Designing an antibody Fv against Aeromicrobium FlbD

This site on the flagellar protein FlbD from Aeromicrobium poses a mixed chemical problem. Hydrophobic side chains lie among arginines and aspartates on strands and loops, so a binder has to cover greasy surface without leaving buried polar groups unpartnered.

Target sequence: MIQLHHSDGRGFWLNPDLVETLSDADPWTRIDLVSDRAMLVTETPDEVAAIIDAYRVDLSRRATAPAEAPAAPQRDAQVIQLRR

Starting Fv: VH: EVQLVESGPALVKPTQTLTLTCSFSGFSLSTSAVGVSWIRQPPGKALEWLALIMNVKGSDYITYSSSLKTRLTISKDTSKSQVVLTMTNMDPVDTATYYCARLSVDDYNASLWFDLWGRGTLVTVSS VL: QPVLTQPPSASGTPGQRVTISCSGSSSNFRASSVSWYQQVPGTAPKLLIYGNDKRPSGVPDRFSGSKSATSASLAISGLQSEDEADYYCAADDYGDGITTVFGGGTKLTVL

In silico complex, binder last:
């Protein structure tokens, strides 16, 4: 979930996977959703794109992060967590 | 209760500057959820949008009809709950009923519409 | 600038269904939201339909709206004599900021 803001400045949360297109609708940004709904937000198209990119980078980092570092130094065998 | 009322001169001579005031009550222009537009209608003719003023991020957001923008100025006085339109160099073709109307915005559905209209004021431009 | 085209007139008899079209000429019309206004002669316009198909409180359900990528339609079912009025569509234009475009209007006569 990413946080964006209504025209009056109130925050709301959006599933970024539902975003189809971003376009300039001065003074706002128009977000077209895959559900054929459209929204207006105060973030610029570049800001929305950057927020979505940061969210996806953070998800990827958490999905590949080690579960916990071993208490001992590196040995010959490590348990590798198989994730995509 | 919630209303808009237009005021201004009924008669203007060619080349003069027209000043119209929209006095409103029952709502505030302090958010982006509403704005005020001016719309005119020559006798027997179609509606023509002139200008918009609304608050966006604490500042005035203003747009004008592209064909008339060099002649139009819109402003607001929040202490008096008024919006003012100024139109320079009036001509007989500018004879019309002038309306102010409240623009409502639904940013959840990306929709804009005029939900409330003043009764209009007729401005005649004649020598 | 974009143009919204409406038929200049329409007519019907009481009880009939009448439709009034509104065609957009700009590429922005696909993404625009359309509103409809009724104007009884000598009075100010009054909102009938917003957001393409929504009725405000107090507008009878015999008024309905629809929109496609290139046109919008106002339908009046169960036509009544008091429906004799001028009808205007309006759409937002995103050329150089928020602007509004009105159609040329349709004079509805109830025979």
């Amino acid at each position: 979930m990413i946080q964006l803001h209504h025209s009056d400045g109130r925050g709301f949360w959006l599933n970024p996977d539902l975003v189809e297109t971003l376009s300039d609708a001065d003074p706002w940004t128009r977000i077209d959703l895959v559900s054929d709904r459209a929204m207006l937000v105060t973030e610029t198209p570049d800001e929305v794109a950057a927020i979505i990119d940061a969210y996806r980078v953070d998800l990827s980092r958490r999905a590949t992060a080690p579960a916990e570092a071993p208490a001992a130094p590196q040995r010959d065998a490590q348990v590798i967590q198989l994730r995509r | 209760e919630v209303q808009l009322v237009e005021s201004g001169p009924a008669l203007v001579k060619p080349t003069q500057t027209l000043t119209l005031t929209c006095s409103f009550s029952g709502f505030s222009l302090s958010t982006s959820a509403v704005g005020v537009s001016w719309i005119r209608q020559p006798p027997g003719k179609a509606l023509e949008w002139l200008a918009l003023i609304m608050n966006v991020k604490g500042s005035d957001y203003i747009t004008y009809s592209s064909s008339l923008k060099t002649r139009l100025t819109i402003s607001k006085d929040t202490s008096k709950s008024q919006v003012v339109l100024t139109m320079t160099n009036m001509d007989p073709v500018d004879t019309a009923t002038y309306y102010c109307a409240r623009l409502s915005v639904d940013d959840y559905n990306a929709s804009l519409w005029f939900d409330l209209w003043g009764r209009g004021t007729l401005v005649t431009v004649s020598s | 600038q974009p143009v919204l085209t409406q038929p200049p007139s329409a007519s019907g008899t009481p009880g009939q269904r009448v439709t009034i079209s509104c065609s957009g000429s700009s590429s922005n019309f696909r993404a625009s939201s359309v509103s409809w206004y009724q104007q009884v002669p000598g009075t100010a316009p009054k909102l009938l339909i917003y957001g393409n198909d929504k009725r405000p409180s107090g507008v009878p359900d015999r008024f309905s709206g629809s929109k496609s990528a290139t046109s919008a339609s106002l339908a009046i079912s169960g036509l009544q004599s008091e429906d004799e009025a001028d009808y205007y569509c309006a759409a937002d234009d995103y050329g150089d900021g928020i602007t509004t475009v009105f159609g040329g209007g349709t004079k509805l006569t109830v025979l």

All structures and effects on binding here come from computation, with no experiment behind them. Numbering runs sequentially along each chain and follows no antibody scheme. Each candidate is built from, and compared with, the current lead, initially the starting Fv.

1. The first mutation is Y to I at light-chain position 94, in CDR-L3, where tyrosine rests against target A25. It seems to leave predicted complex formation unaffected and is not kept. Isoleucine still meets A25 and adds a backbone hydrogen bond with target D26, suggesting that the ring contributes little here.

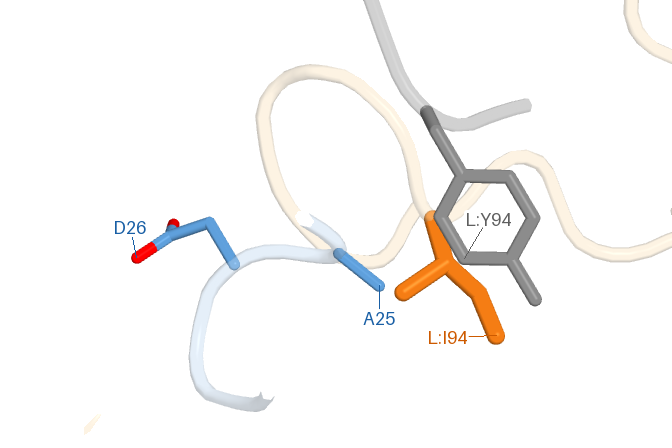
Light-chain Y to I at position 94, with the old side chain gray, the new one orange, and target A25 and D26 blue. Only one of the repeated predictions is pictured each time, with dashes for its possible hydrogen bonds; only those that persist from model to model count as bonds in the text.

2. This candidate pairs S to D at heavy-chain position 32, in CDR-H1, with Y to G at light-chain position 94. The serine hydrogen-bonds to the backbone of target S7, and the tyrosine touches target A25. Computationally, it binds comparably to the current lead, which stays. Aspartate lies against target D8 and glycine has no stable contact, so both original side chains may be dispensable, unless their effects cancel.

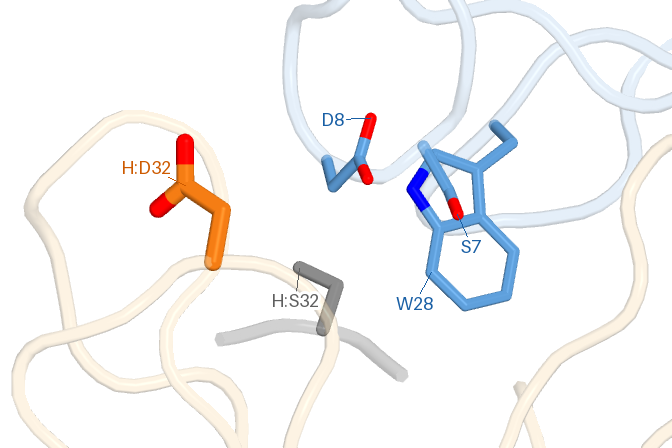
Heavy-chain S to D at position 32, with target S7, D8 and W28.

3. Next come D to Y at heavy-chain position 107, in CDR-H3, and A to N at light-chain position 31, in CDR-L1. The aspartate contacts target H6, S7 and L40, hydrogen-bonding to the last two, while the alanine backbone bonds to target R30. The predicted effect on binding is favorable, and both mutations are kept. Tyrosine gives up the S7 hydrogen bonds but retains backbone pairing with L40 and reaches target W28. Asparagine adds packing against R30. Broader coverage probably helps, though either mutation could be responsible.

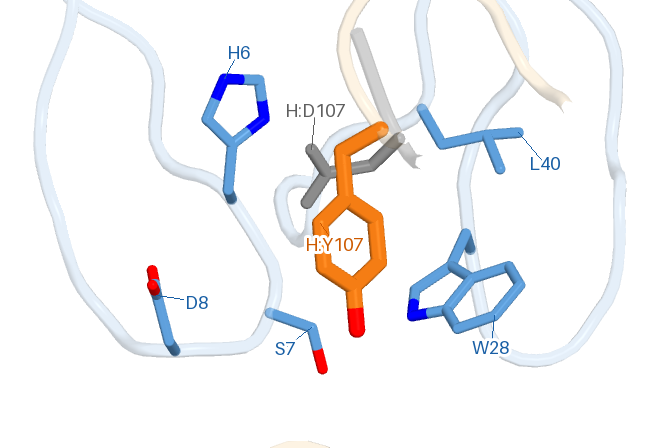
Heavy-chain D to Y at position 107, with target H6, S7, W28 and L40.

4. The mutations are A to V at heavy-chain position 110, in CDR-H3, and N to V at light-chain position 31. The alanine nestles against target A38, M39 and L40, pairing backbones with A38, and the asparagine holds target R30. Together they seem to strongly disfavor modelled complex formation and are dropped. No reliable bound arrangement emerges, so crowding of the paired backbones by a branched side chain is only a guess.

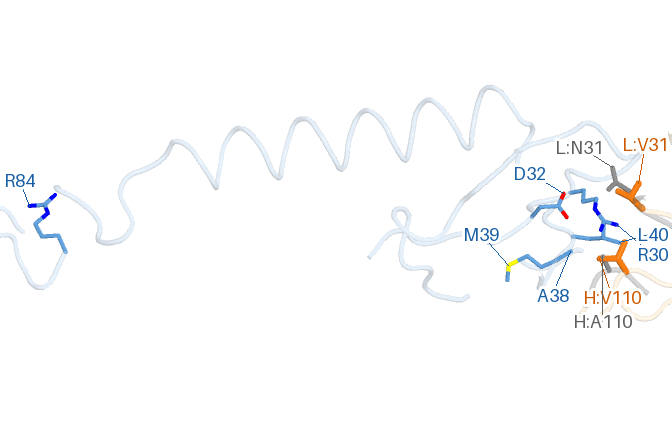
Heavy-chain A to V at position 110 and light-chain N to V at position 31, with target R30, A38, M39 and L40.

5. Y to V at heavy-chain position 108 replaces a CDR-H3 ring lying against target R37 and M39. This candidate is computed to bind less well than the current lead and is set aside. Valine only grazes those residues, and is probably too short to replace the ring's contacts.

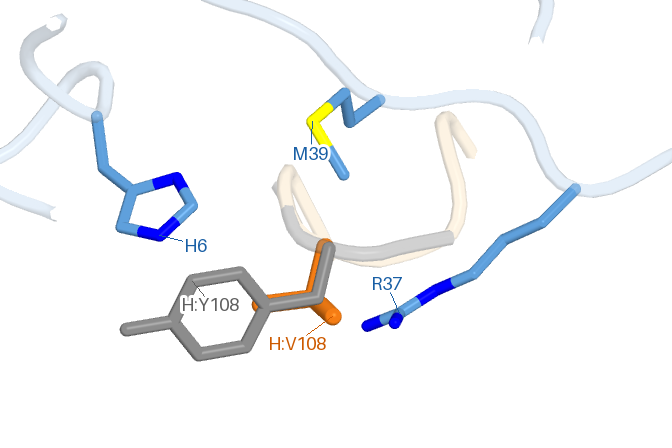
Heavy-chain Y to V at position 108, with target H6, R37 and M39.

6. Y to H at light-chain position 94 changes a ring that now touches target A25 and W28. The expected effect on binding is favorable, and this becomes the current lead. Histidine preserves both contacts and hydrogen-bonds to the backbones of target A25 and D26. The light-chain G97 backbone also bonds to D26, although light-chain D96 now sits near that like charge. A compact ring that both packs and hydrogen-bonds plausibly suits this exposed backbone.

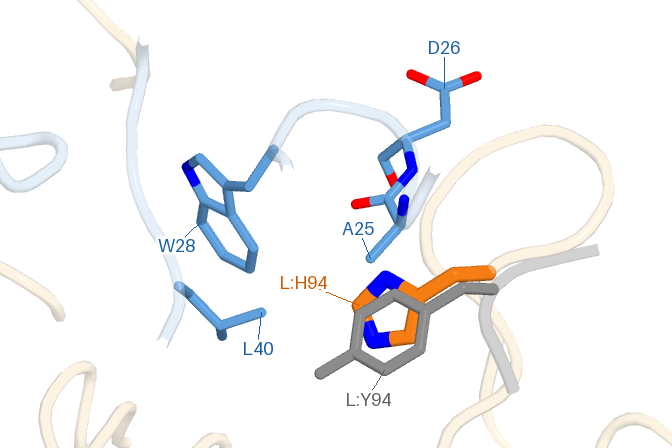
Light-chain Y to H at position 94, with target A25, D26 and W28.

7. Two light-chain mutations follow, H to S at position 94 and D to S at position 96. The histidine engages target A25, D26 and W28, and the aspartate is close to D26. The pair seems to disfavor predicted complex formation and is not kept. Both serines make only glancing contact, and light-chain G97 loses its bond to D26. Any relief of charge repulsion apparently fails to repay the lost interactions.

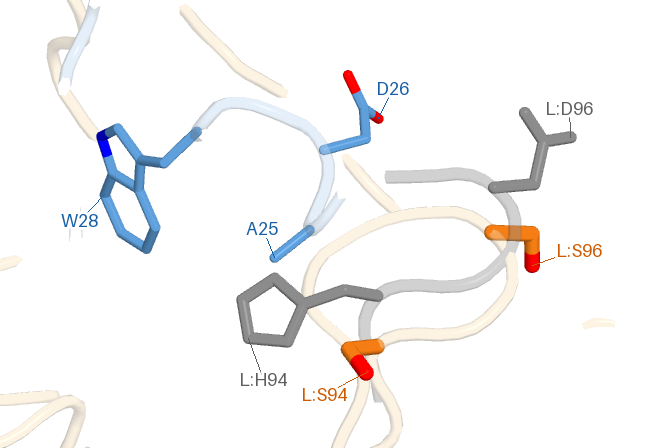
Light-chain H to S at position 94 and D to S at position 96, with target A25, D26 and W28.

8. This candidate carries Y to N at heavy-chain position 108 and A to I at heavy-chain position 110. In the current lead, the tyrosine touches target H6 and bonds through its backbone to target R37, while the alanine lies along target A38 to L40. Computed binding is far poorer, so the lead stands. The complex cannot be placed with confidence. Branching at 110 is again a suspect, but is not tested alone.

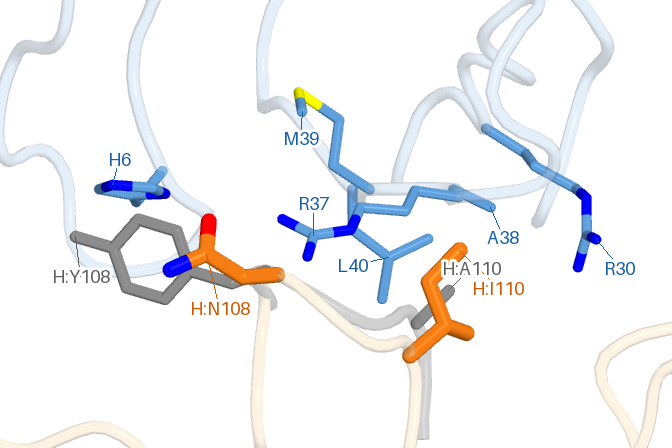
Heavy-chain Y to N at position 108 and A to I at position 110, with target H6, R37, A38 and L40.

9. S to G at heavy-chain position 32 accompanies Y to D at heavy-chain position 108. The serine by now has no lasting contact, and the tyrosine meets target H6 and R37. The predicted effect on binding is favorable, and both are carried forward. Aspartate keeps the backbone bond to R37, hydrogen-bonds to H6 and forms a salt bridge with target R10, while glycine just brushes target D8. Charge pairing is the likelier explanation, though the glycine may contribute.

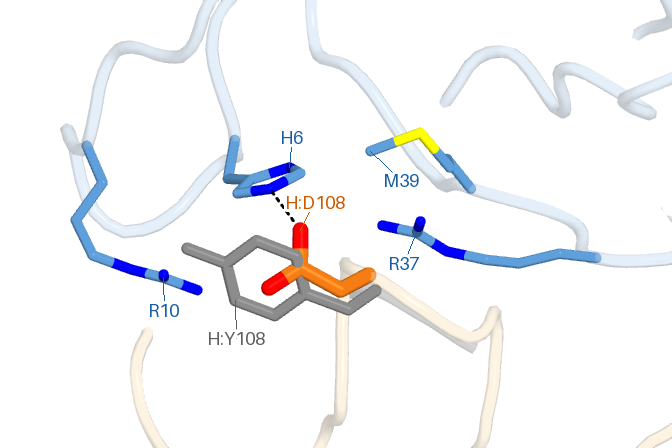
Heavy-chain Y to D at position 108, with target H6, R10 and R37.

10. Here the heavy-chain mutations are M to W at position 54, in CDR-H2, and Y to L at position 107. Both original residues touch target W28, and the tyrosine also covers target H6, S7 and D8. The pair seems to sharply disfavor modelled complex formation and is discarded. Without a trustworthy structure, contacts cannot explain this, though excess bulk at 54 or loss of the flat ring at 107 might.

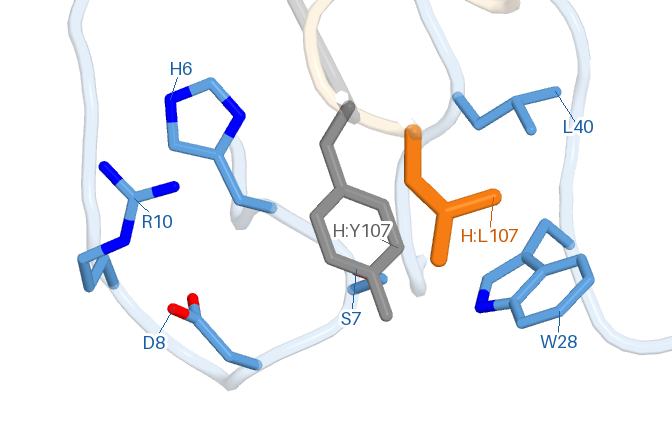
Heavy-chain Y to L at position 107, with target H6, S7, D8 and W28.

11. Y to K at heavy-chain position 107 and L to P at heavy-chain position 112 alter two CDR-H3 residues that lean on target W28. Computationally, this candidate binds much worse than the current lead and is dropped. No dependable binding geometry results. Lysine may bring charge into a nonpolar patch, or proline may distort the loop.

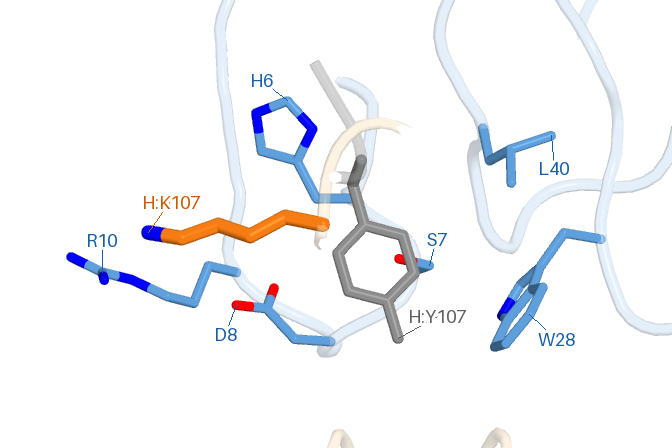
Heavy-chain Y to K at position 107, with target H6, D8, R10 and W28.

12. V to T at heavy-chain position 56, in CDR-H2, comes with I to N at light-chain position 98, in CDR-L3. Both original side chains cover target P27 and W28. The expected effect on binding is strongly unfavorable, and neither is kept. Asparagine retains both contacts, but threonine loses W28, and light-chain H94 loses its hydrogen bonds. Polar groups are probably poorly repaid for shedding water against these rings.

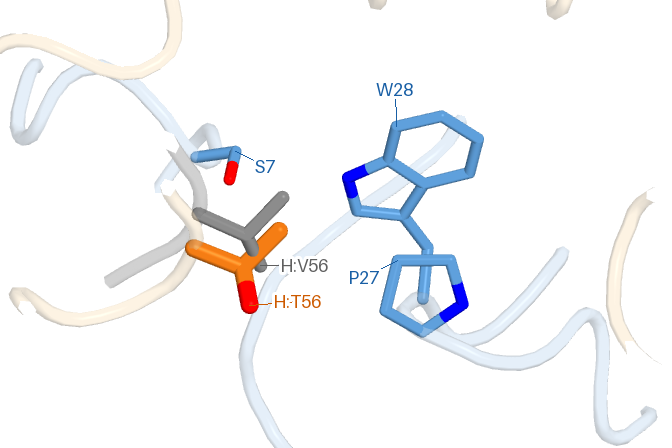
Heavy-chain V to T at position 56, with target P27 and W28.

13. The next pair is A to P at heavy-chain position 110 and G to D at light-chain position 97, in CDR-L3. The original backbones bond to target A38 and D26, respectively. The mutations seem to heavily disfavor predicted complex formation, leaving the lead unchanged. Both bonds disappear, as do those from heavy-chain D108 to target H6 and R37. Proline has no amide hydrogen to donate and the new aspartate sits near acidic D26, so both may hurt.

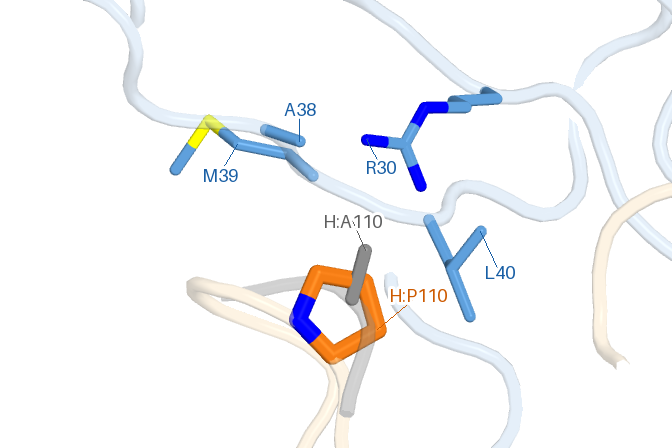
Heavy-chain A to P at position 110, with target A38, M39 and L40.

14. A to P at heavy-chain position 110 now accompanies A to S at heavy-chain position 33, in CDR-H1. The first alanine pairs with target A38, and the second skims target D8. Computed binding is weaker than the current lead's, so neither is kept. Serine remains marginal, while proline loses the A38 bond and contact with target M39, and heavy-chain D108 again loses its bonds to target H6 and R37. This points toward proline disturbing the loop's fit.

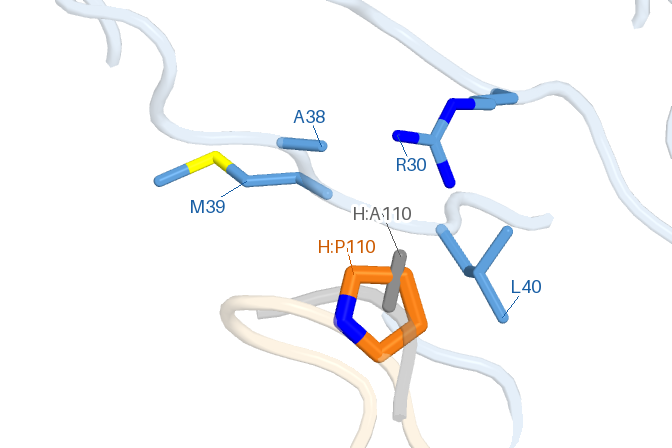
Heavy-chain A to P at position 110, with target R30, A38, M39 and L40.

15. N to L at heavy-chain position 55 changes a CDR-H2 residue that scarcely reaches target S7. The predicted effect on binding is about nil, and the lead stays. Leucine is similarly peripheral, which probably explains why polarity matters little here.

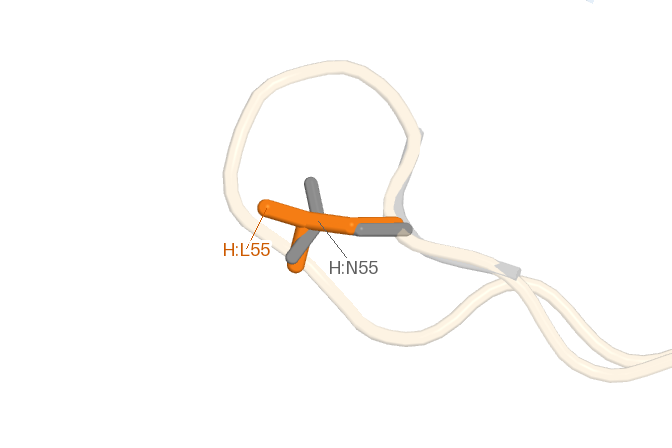
Heavy-chain N to L at position 55, with no target residue near enough to draw.

16. This candidate combines A to F at heavy-chain position 110 with N to V at light-chain position 31. The alanine lies along target A38 to L40, and the asparagine holds target R30. The pair seems to strongly disfavor modelled complex formation and is dropped. Phenylalanine touches R30, A38 and L40, and valine touches R30, but both positions lose their backbone bonds, and light-chain H94 loses its hydrogen bonds too. The large ring may wedge the surfaces apart.

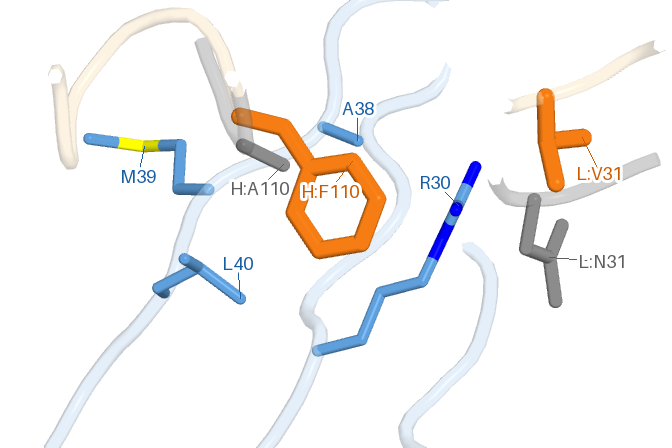
Heavy-chain A to F at position 110 and light-chain N to V at position 31, with target R30, A38 and L40.

17. G to D at light-chain position 97 is tried alone, replacing the glycine whose backbone bonds to target D26. Computationally, it binds less well than the current lead and is not kept. Aspartate hardly meets D26, the bond is gone, and light-chain H94 lets go of target A25. Charge repulsion or loss of glycine's backbone freedom could be responsible.

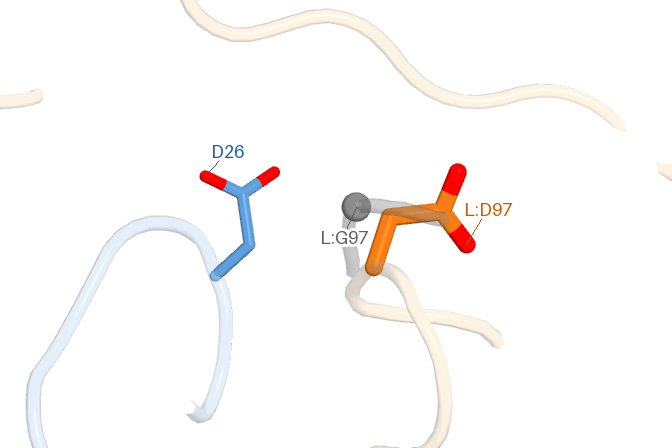
Light-chain G to D at position 97, with target D26.

The best design is candidate 9, predicted to bind far better than the start, with a confidently modelled interface. It carries heavy-chain G32, Y107 and D108 and light-chain N31 and H94.

Final Fv: VH: EVQLVESGPALVKPTQTLTLTCSFSGFSLSTGAVGVSWIRQPPGKALEWLALIMNVKGSDYITYSSSLKTRLTISKDTSKSQVVLTMTNMDPVDTATYYCARLSVDYDNASLWFDLWGRGTLVTVSS VL: QPVLTQPPSASGTPGQRVTISCSGSSSNFRNSSVSWYQQVPGTAPKLLIYGNDKRPSGVPDRFSGSKSATSASLAISGLQSEDEADYYCAADDHGDGITTVFGGGTKLTVL

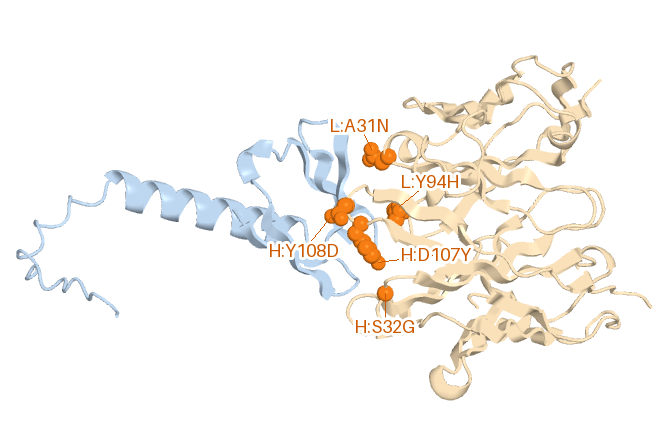
The final complex, with the target pale blue, the binder pale orange and side chains that differ from the start as orange spheres.

The predictions favor a largely nonpolar cover over target P27 and W28, supplied by heavy-chain M54, V56, Y61, V105, Y107 and L112 and light-chain I98. Around it, they favor well-matched polar groups: an aspartate at heavy-chain 108 facing target H6 and R10, and a histidine at light-chain 94 facing the backbone of target A25 and D26. Light-chain N31 holds target R30, and heavy-chain K57 holds target T42. CDR-H3 pairs backbones with target A38 and L40, and does best with an aromatic ring at heavy-chain 107 and a small alanine at 110.

They disfavor valine at heavy-chain 108 and aspartate in place of light-chain G97. On the evidence of paired mutations only, they also argue against bulk, branching or proline at heavy-chain 110, and against polar replacements for the aliphatic residues covering target P27 and W28.